The starting design was a 90-residue minibinder of three helices, modelled against an HTH crp-type domain-containing protein from Phenylobacterium. All structures and changes in binding described here were predicted by computation, and none was checked experimentally.

Target sequence: MAGRLIANLEGHGPLAQEERAAVEALVGPMKTLPSDTELVTDGEAAPDCHVLMEGQAFRHKTLPDGRRQIVFFHVPGDILDLQLAGMPVDYSVSTLAMCRVAPIARGRLADLIALRPRLGQAFWRLSLLEAAIQREWMFGMGRRTAYARVAHLLCEVYARMQRADLVQNNRCRFPITQNHLADAAGLSGVHTNRVLQALRANGLIELRSRELIVRDWAGLVAAGEFDAAYLQGAAERVAMARPGGGLAARG

Starting design: DDDDDDDDDEDYAFLTEEEKRNFRKRRKLYLQLFNVNYFFYKKSMAVLLILSENLDDDETVSRAFDVLPQLRRLSREVSRYFFKLIEEID

In silico complex, binder last:
């Protein structure tokens, strides 16, 4: 049941059947975690990393003054703590809703990519995606308005849920709260609320408890200054630009 | 000590000694590549945290944006060197 992880690994071309089977064999048994569970703990070493199979999670750090900075929103198919060996991670990951997660033994992953260079490149590209997302968030913090930063976060999560095949009728599950968005965008809760109200008033979104509806994707893309190229690389950038396919704008 | 007991001989029984040696070299290089990539990720994350604490400080924002392209360039160059080394094993 590693289909969304395999889809992510296939981002730059299909894997052979044998390669897909090897990834399926690598992924251990799933377990269910309730919301608000910290499953990756800052500074702790573990023999397994975790694949998010269902639900959503967020990566976070504690600032020196005790405030929380959210640095990543995770969707199904993500590996939450992709490290092969060595250093414990210096961030935490917590669930946003009920999640199903599956372990991958770090040593077995290292063995697999040493045996199969195409898988080595595929897993490496997952780490490049994480870095690209972080750079985009930094750009937003330094150069975008509060309105654009929040809109961009909505676009990014929506686009990633779409790639995971979890968007239906322009809507997806969205357990990310106003306070989570505030902590991700470096905004106060009050300012974030005003931005969300403006996005609604402009007819771009509806945001109910645990559901995002995108009423005007092209408008939301414009509001957030969103360009999906950083999510998928050059080859997939061309595919996303095609009319009527994938995440193409519908204005 | 980690002689031939590090390997599960049943899993890799048909590999020659040269193939086992290349497997171990490639494995070590991938571990190093992922560790170095995480090092650059950590540095970028530290810049993000500094930005989030200092959004009203133009000097800090400017310095953060001076550092970002350098981190990206170094990360790309280091990754290229590791993949070149991995390819040379074959």

The binder's long second helix supplied most of the interface, running from target Asp111 and Ala114, past Trp124 and Tyr91, to Met138 and Met141. Helix 3 lay alongside it, while helix 1 touched only target Leu115. Every swap below is in the binder.

## Design 1

Y12D removed helix 1's contact with target Leu115, L51Y replaced a helix 2 leucine against target Met138 and Met141, and V61Q changed a helix 3 valine grazing target Gly142 and Arg143. The design ranked far worse than the start. Asp12 and Gln61 made no lasting contact, Tyr51 left Met138, and binder Ser52 and Leu55 lost Met141, suggesting weakened nonpolar packing.

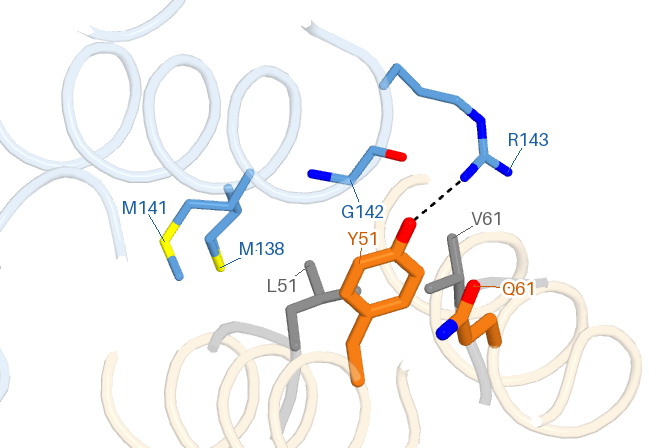
L51Y and V61Q near target Met138, Met141, Gly142 and Arg143, with old side chains gray, new ones orange and target residues blue. Only one of the repeated predictions is pictured each time, with dashes for its possible hydrogen bonds; the description keeps to bonds found in a majority of the models.

## Design 2

D9F changed an unengaged helix 1 aspartate. Y30W enlarged a ring against target Ile113 and Gly120, and F83M replaced a helix 3 ring against target Gln121 and Trp124. This ranked better and became the best design so far. Phe9 reached target Asp111 and Leu115, and Met83 kept its predecessor's partners. Trp30 added Gln121, Trp124 and a hydrogen bond to the Ile113 backbone. Greater surface burial probably helped, though no swap was tested alone.

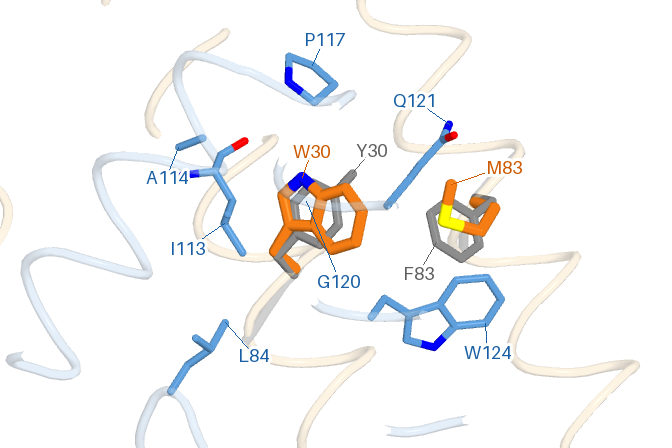
Y30W and F83M beside target Ile113, Gly120, Gln121 and Trp124.

## Design 3

D6H altered a residue skimming target Asp111, W30M removed the new indole, and Y38W replaced a helix 2 tyrosine hydrogen-bonded to target Asp90. The result ranked far worse. His6 rested against Asp111, but Met30 and Trp38 lacked their predecessors' hydrogen bonds, and binder Arg27 lost its bond to the target Gly107 backbone. Together, these losses may explain the decline.

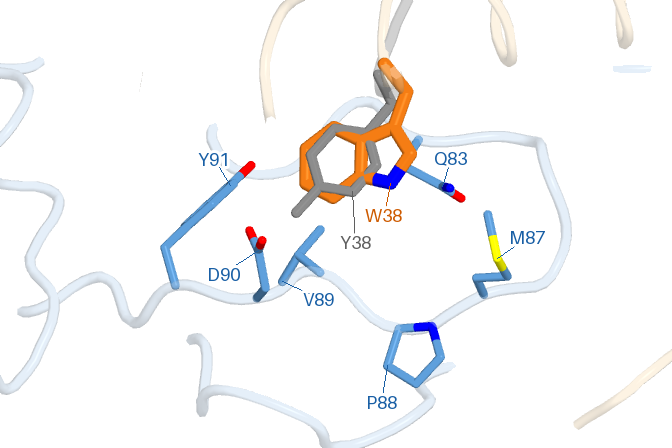
Y38W among target Gln83, Val89, Asp90 and Tyr91.

## Design 4

L33F and L48F introduced rings where leucines touched target Trp124 and target Val71, Met138 and Met141, respectively. R72Q removed a positive charge beside target Arg135. The ranking was essentially unchanged. Phe33 kept Trp124, Phe48 added target Gln69 and Trp137, and Gln72 hydrogen-bonded to Arg135. Small losses elsewhere may have offset these gains.

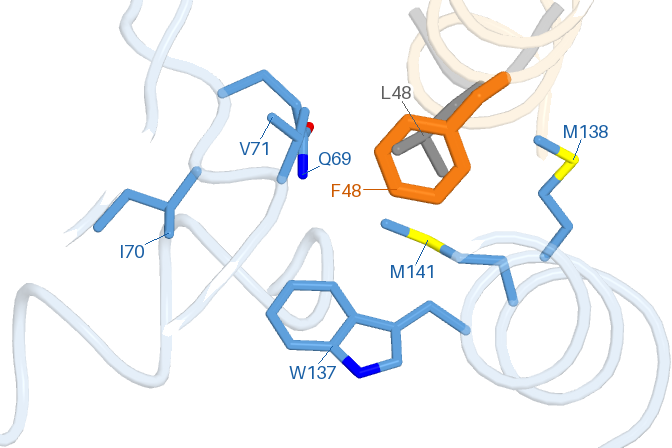
L48F near target Gln69, Val71, Trp137, Met138 and Met141.

## Design 5

D6L and N35S changed residues loosely touching target Asp111 and target Gln83 and Ala85, respectively, while Y38M removed the hydroxyl bonded to target Asp90. The design ranked about the same. Leu6 made no lasting contact, and Ser35 and Met38 only brushed the surface. Tyr38's hydrogen bonds thus appeared dispensable here, although a new bond between binder Glu87 and target Gln121 may have compensated.

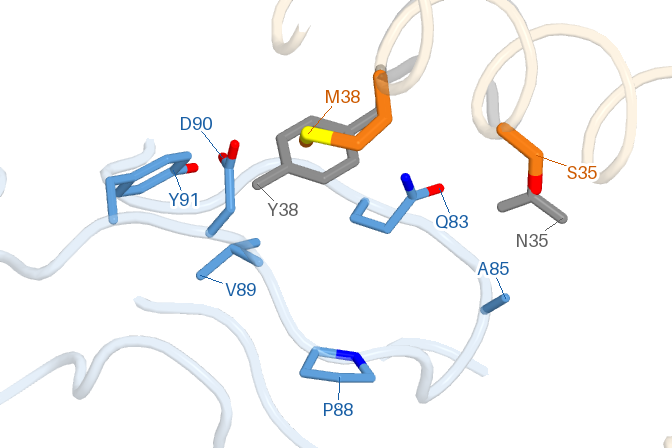
Y38M and N35S near target Gln83, Ala85, Val89 and Asp90.

## Design 6

N35S was paired with L48E, against target Val71, Met138 and Met141, and E53N, beside target Leu63, Pro64 and the like-charged Asp65. Again the ranking held level. Ser35 stayed peripheral, Glu48 kept the leucine's partners, and Asn53 hydrogen-bonded to target Arg67. Relieving repulsion at position 53 may have balanced the cost of placing a charge among nonpolar residues.

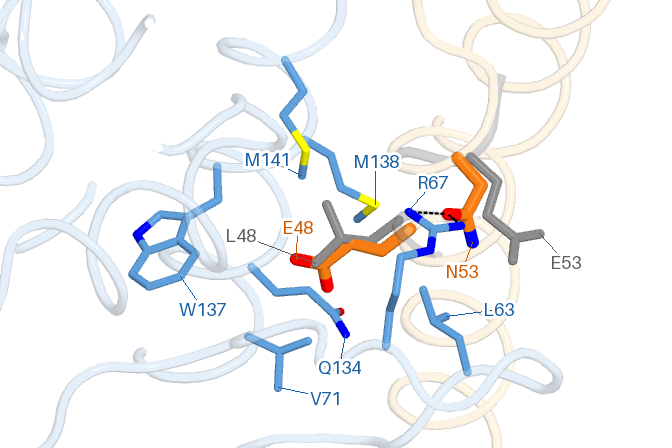
L48E and E53N with target Leu63, Arg67, Val71, Met138 and Met141.

## Design 7

L33I and M83I changed two residues against target Trp124, and K42Y replaced a lysine lying against target Asp90. This design ranked far worse. It could not be placed reliably on the target, so contacts offered no explanation. Isoleucine branches close to the backbone and may have fitted poorly around Trp124.

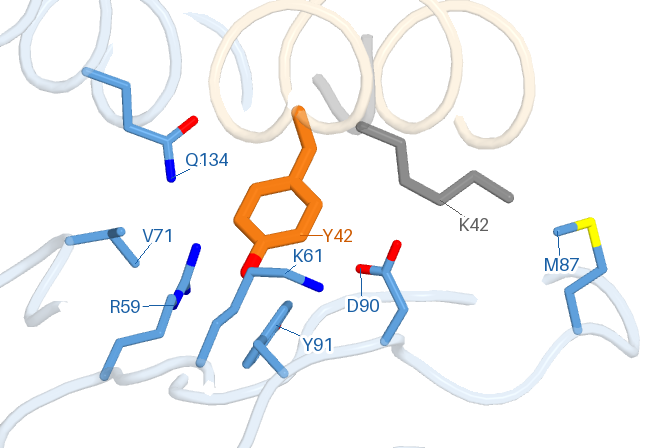
K42Y near target Lys61, Asp90 and Tyr91.

## Design 8

D6Q changed the aspartate near target Asp111. In helix 3, F65M replaced a ring against target Phe139, Gly142 and Arg143, and L68F enlarged a residue against target Met138. No clear change in rank followed. Gln6 was unengaged, Met65 kept the same partners, and Phe68 added target Arg135 and Phe139. Binder Leu48 lost Met138, so packing seemed redistributed rather than improved.

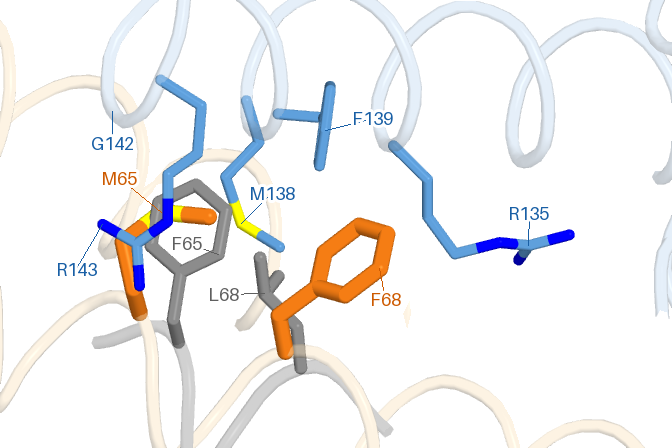
F65M and L68F along target Arg135, Met138, Phe139, Gly142 and Arg143.

## Design 9

F9D reverted the residue against target Asp111 and Leu115. L31I changed a leucine against target Leu84 and Ala85, and L55E a loop leucine against target Met141. The combination ranked worse. Asp9 disengaged, Ile31 traded Ala85 for target Ala110, and Glu55 formed a salt bridge with target Arg149. That bridge apparently could not repay the lost nonpolar contacts.

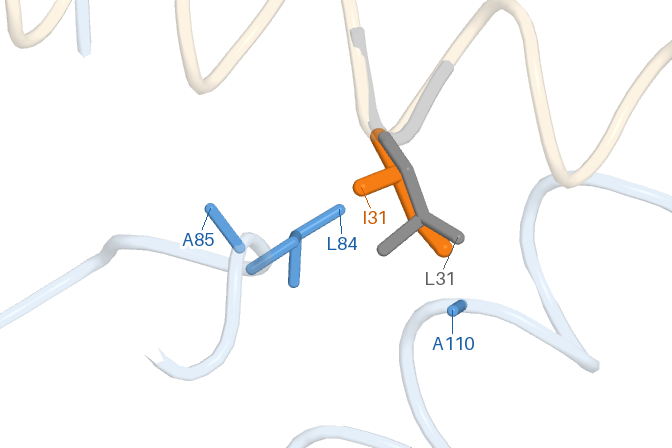
L31I beside target Leu84, Ala85 and Ala110.

## Design 10

L51I altered the leucine against target Met138 and Met141, V61N the valine near target Gly142, and S79W a helix 3 serine against target Trp124. It ranked far worse than the best design so far. Ile51 lost Met138, Asn61 merely grazed Met141, and Trp79 found no additional partner. As in design 1, disturbing positions 51 and 61 was a plausible cause, though Trp79's bulk could also have contributed.

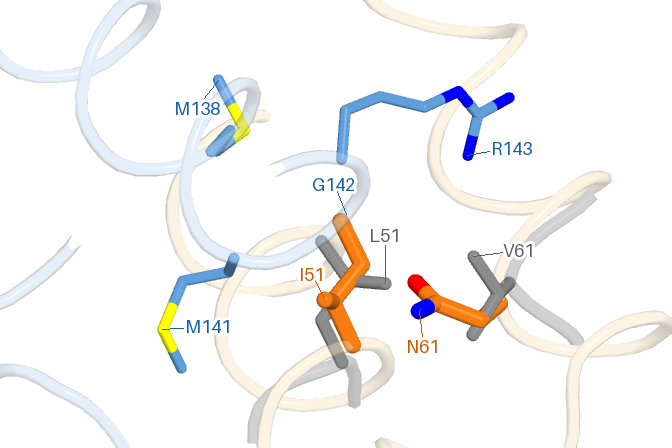
L51I and V61N near target Met138, Met141, Gly142 and Arg143.

## Design 11

F23A, L31S and M45G shortened three helix 2 side chains. Phe23 had touched target Asp111, Ala114 and Leu115, Leu31 target Leu84 and Ala85, and Met45 target Lys61, Val71 and Tyr91. The design ranked worse. All three replacements made only faint contact, probably leaving gaps, and glycine may also have destabilized the helix.

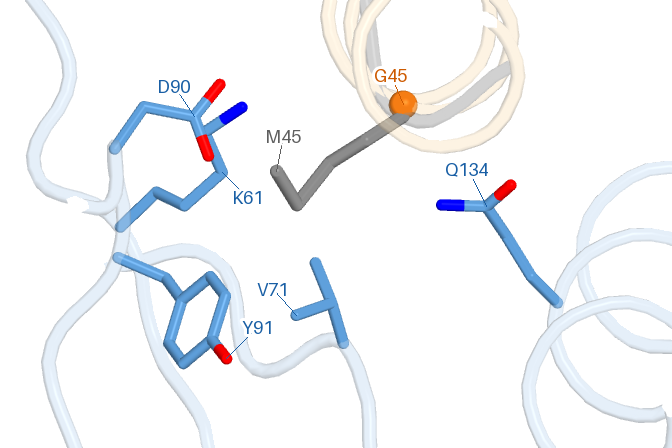
M45G near target Lys61, Val71, Tyr91 and Gln134.

## Design 12

R27Y replaced an arginine salt-bridged to target Asp111, F34I a ring among target Leu82, Leu84, Phe123 and Trp124, and L55F the leucine against target Met141. The outcome was a far worse rank. No dependable binding arrangement emerged, leaving the cause uncertain. Removing both a charge pair and a well-enclosed ring may have cost two anchors.

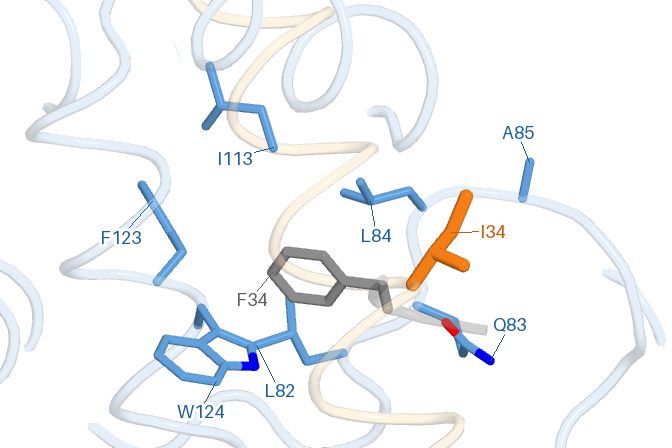
F34I, laid onto the earlier design's pose, among target Leu82, Leu84, Phe123 and Trp124.

## Design 13

D8E lengthened an unengaged helix 1 residue. S52R replaced a serine that touched target Met141 and hydrogen-bonded to target Gln69, and F65L replaced the ring against target Phe139, Gly142 and Arg143. This ranked better, and all three swaps were carried forward. Glu8 formed a salt bridge with target Arg108. Arg52 kept the serine's contacts and added target Leu63 and Gly186, despite the nearby positive charge of target Arg67. Leu65 gave up Phe139, while binder Val61 settled against Gly142 and Ser62 hydrogen-bonded to Arg143. Longer reach and a closer helix 3 fit may both have helped.

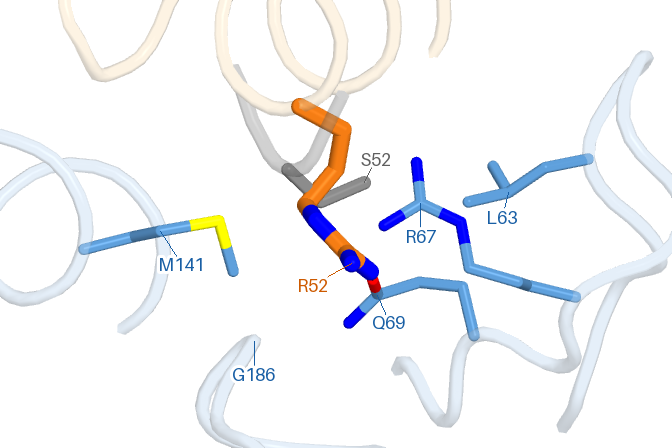
S52R among target Leu63, Arg67, Gln69, Met141 and Gly186.

## Design 14

L31I and L55Q changed the leucines against target Leu84 and Met141, respectively, and D90I replaced the binder's unengaged last residue. The design ranked level with design 13. Ile31 added target Ala110, Gln55 exchanged Met141 for a hydrogen bond to target Arg149, and Ile90 reached target Pro117. This tolerance hinted that losing Phe9 mattered in design 9, although the backgrounds and the position 55 swaps differed.

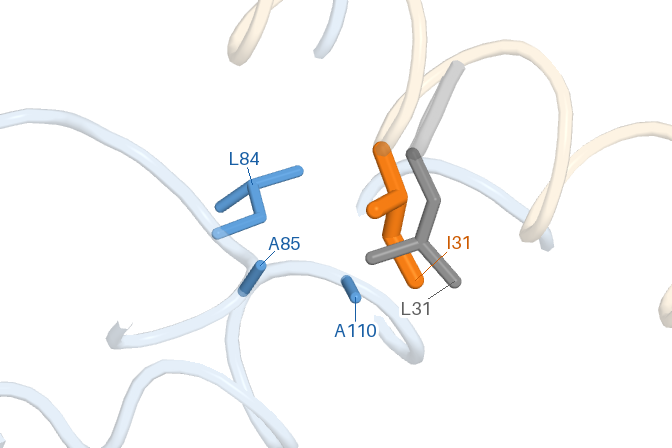
L31I near target Leu84, Ala85 and Ala110.

## Design 15

L31N changed the contact with target Leu84, N35D a residue skimming target Ala85 and Met87, and L65I the leucine against target Gly142 and Arg143. The rank hardly moved. Asn31 kept Leu84, Asp35 stayed marginal, and Ile65 traded Arg143 for target Phe139. Similar side-chain sizes probably preserved the fit.

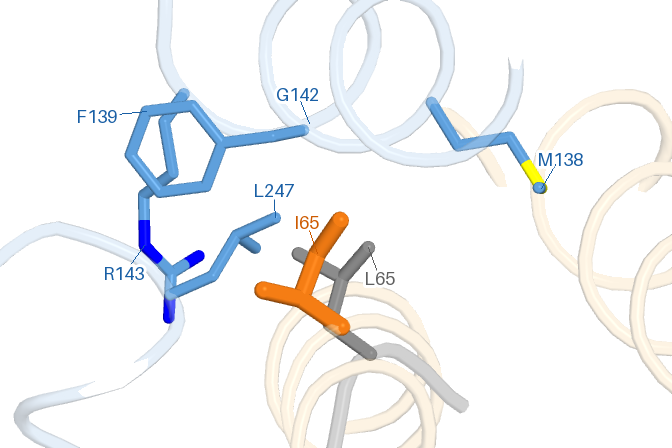
L65I beside target Phe139, Gly142 and Arg143.

## Design 16

D5Y changed an unengaged helix 1 residue, E8P replaced the partner of target Arg108, and L33P the helix 2 leucine against target Trp124. This ranked worse. Tyr5 and Pro8 made no lasting contact, while Pro33 still touched Trp124. The lost salt bridge and proline's disruption of helical hydrogen bonding were both likely costs.

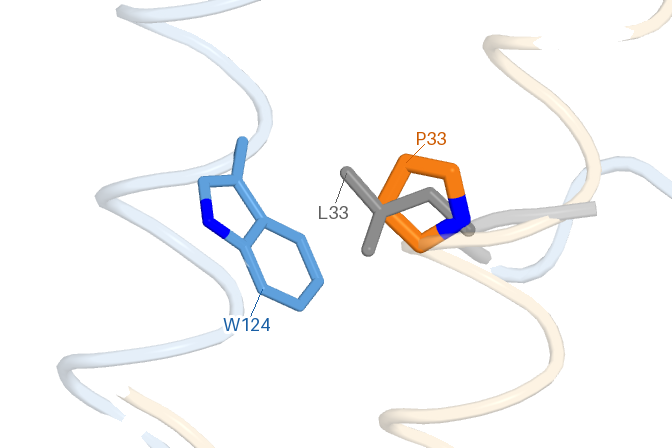
L33P against target Trp124.

## Design 17

Y41K replaced a helix 2 ring against target Tyr91 and Gln134, V61N the valine against target Gly142, and L65W the leucine against target Gly142 and Arg143. The design ranked far worse. Lys41 formed a hydrogen bond with target Ser127 and a salt bridge with target Glu130, and Trp65 added target Phe139. However, Asn61 disengaged, binder Leu51 lost target Met138, and binder Ser62 lost its bond to Arg143. The new contacts apparently did not make up for the disrupted packing.

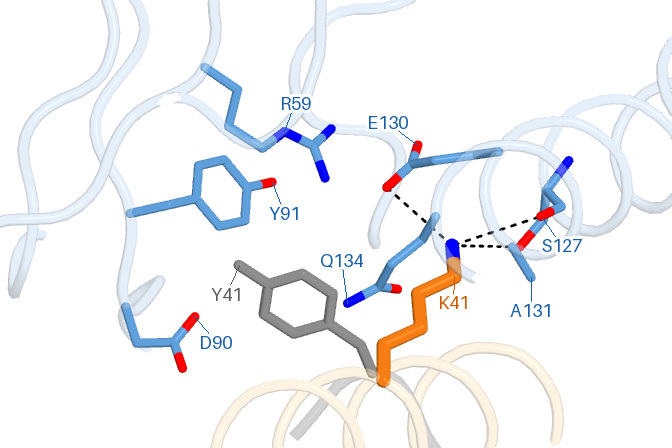
Y41K near target Tyr91, Ser127, Glu130 and Gln134.

## The final design and the target's preferences

Design 13 was the best overall. It carried D8E, D9F, Y30W, S52R, F65L and F83M, ranked better than the start, and had a confidently predicted interface.

Final sequence: DDDDDDDEFEDYAFLTEEEKRNFRKRRKLWLQLFNVNYFFYKKSMAVLLILRENLDDDETVSRALDVLPQLRRLSREVSRYFMKLIEEID

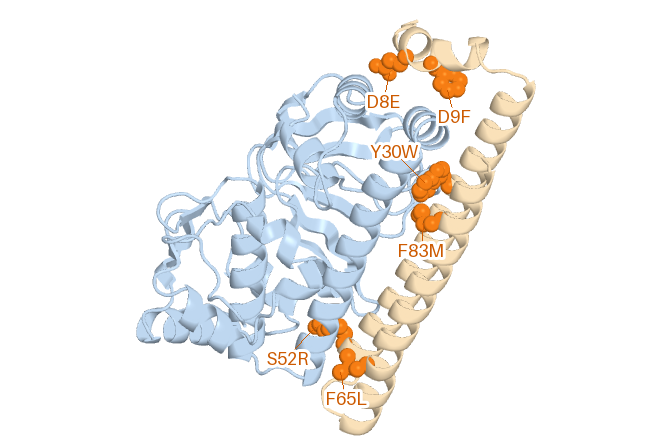
The final complex, with the target pale blue, the binder pale orange and side chains that differ from the start as orange spheres.

The predictions favored a long helix with nonpolar side chains covering several target patches, though swaps always came in groups and individual roles remain inferred. Near target Asp111 to Leu115, they favored aromatic residues at binder positions 9 and 23 and a tryptophan at 30 able to bond to the Ile113 backbone. Binder Phe34, Leu33 and Met83 surrounded target Trp124, Tyr41 and Met45 covered the target's strands, and Leu51, Val61 and a moderately sized nonpolar residue at 65 covered target Met138 to Arg143. Long charged side chains fitted at binder Glu8 and Arg27, opposite target Arg108 and Asp111, and at Arg52, beside target Gln69.

Binder positions 31, 35, 38, 48 and 55 accepted some variation without gain. The predictions argued against helical prolines, sharply shortened interface side chains, and changes to Phe34 or Leu51. They also disfavored a polar residue at 61, which appeared only in designs that ranked far worse.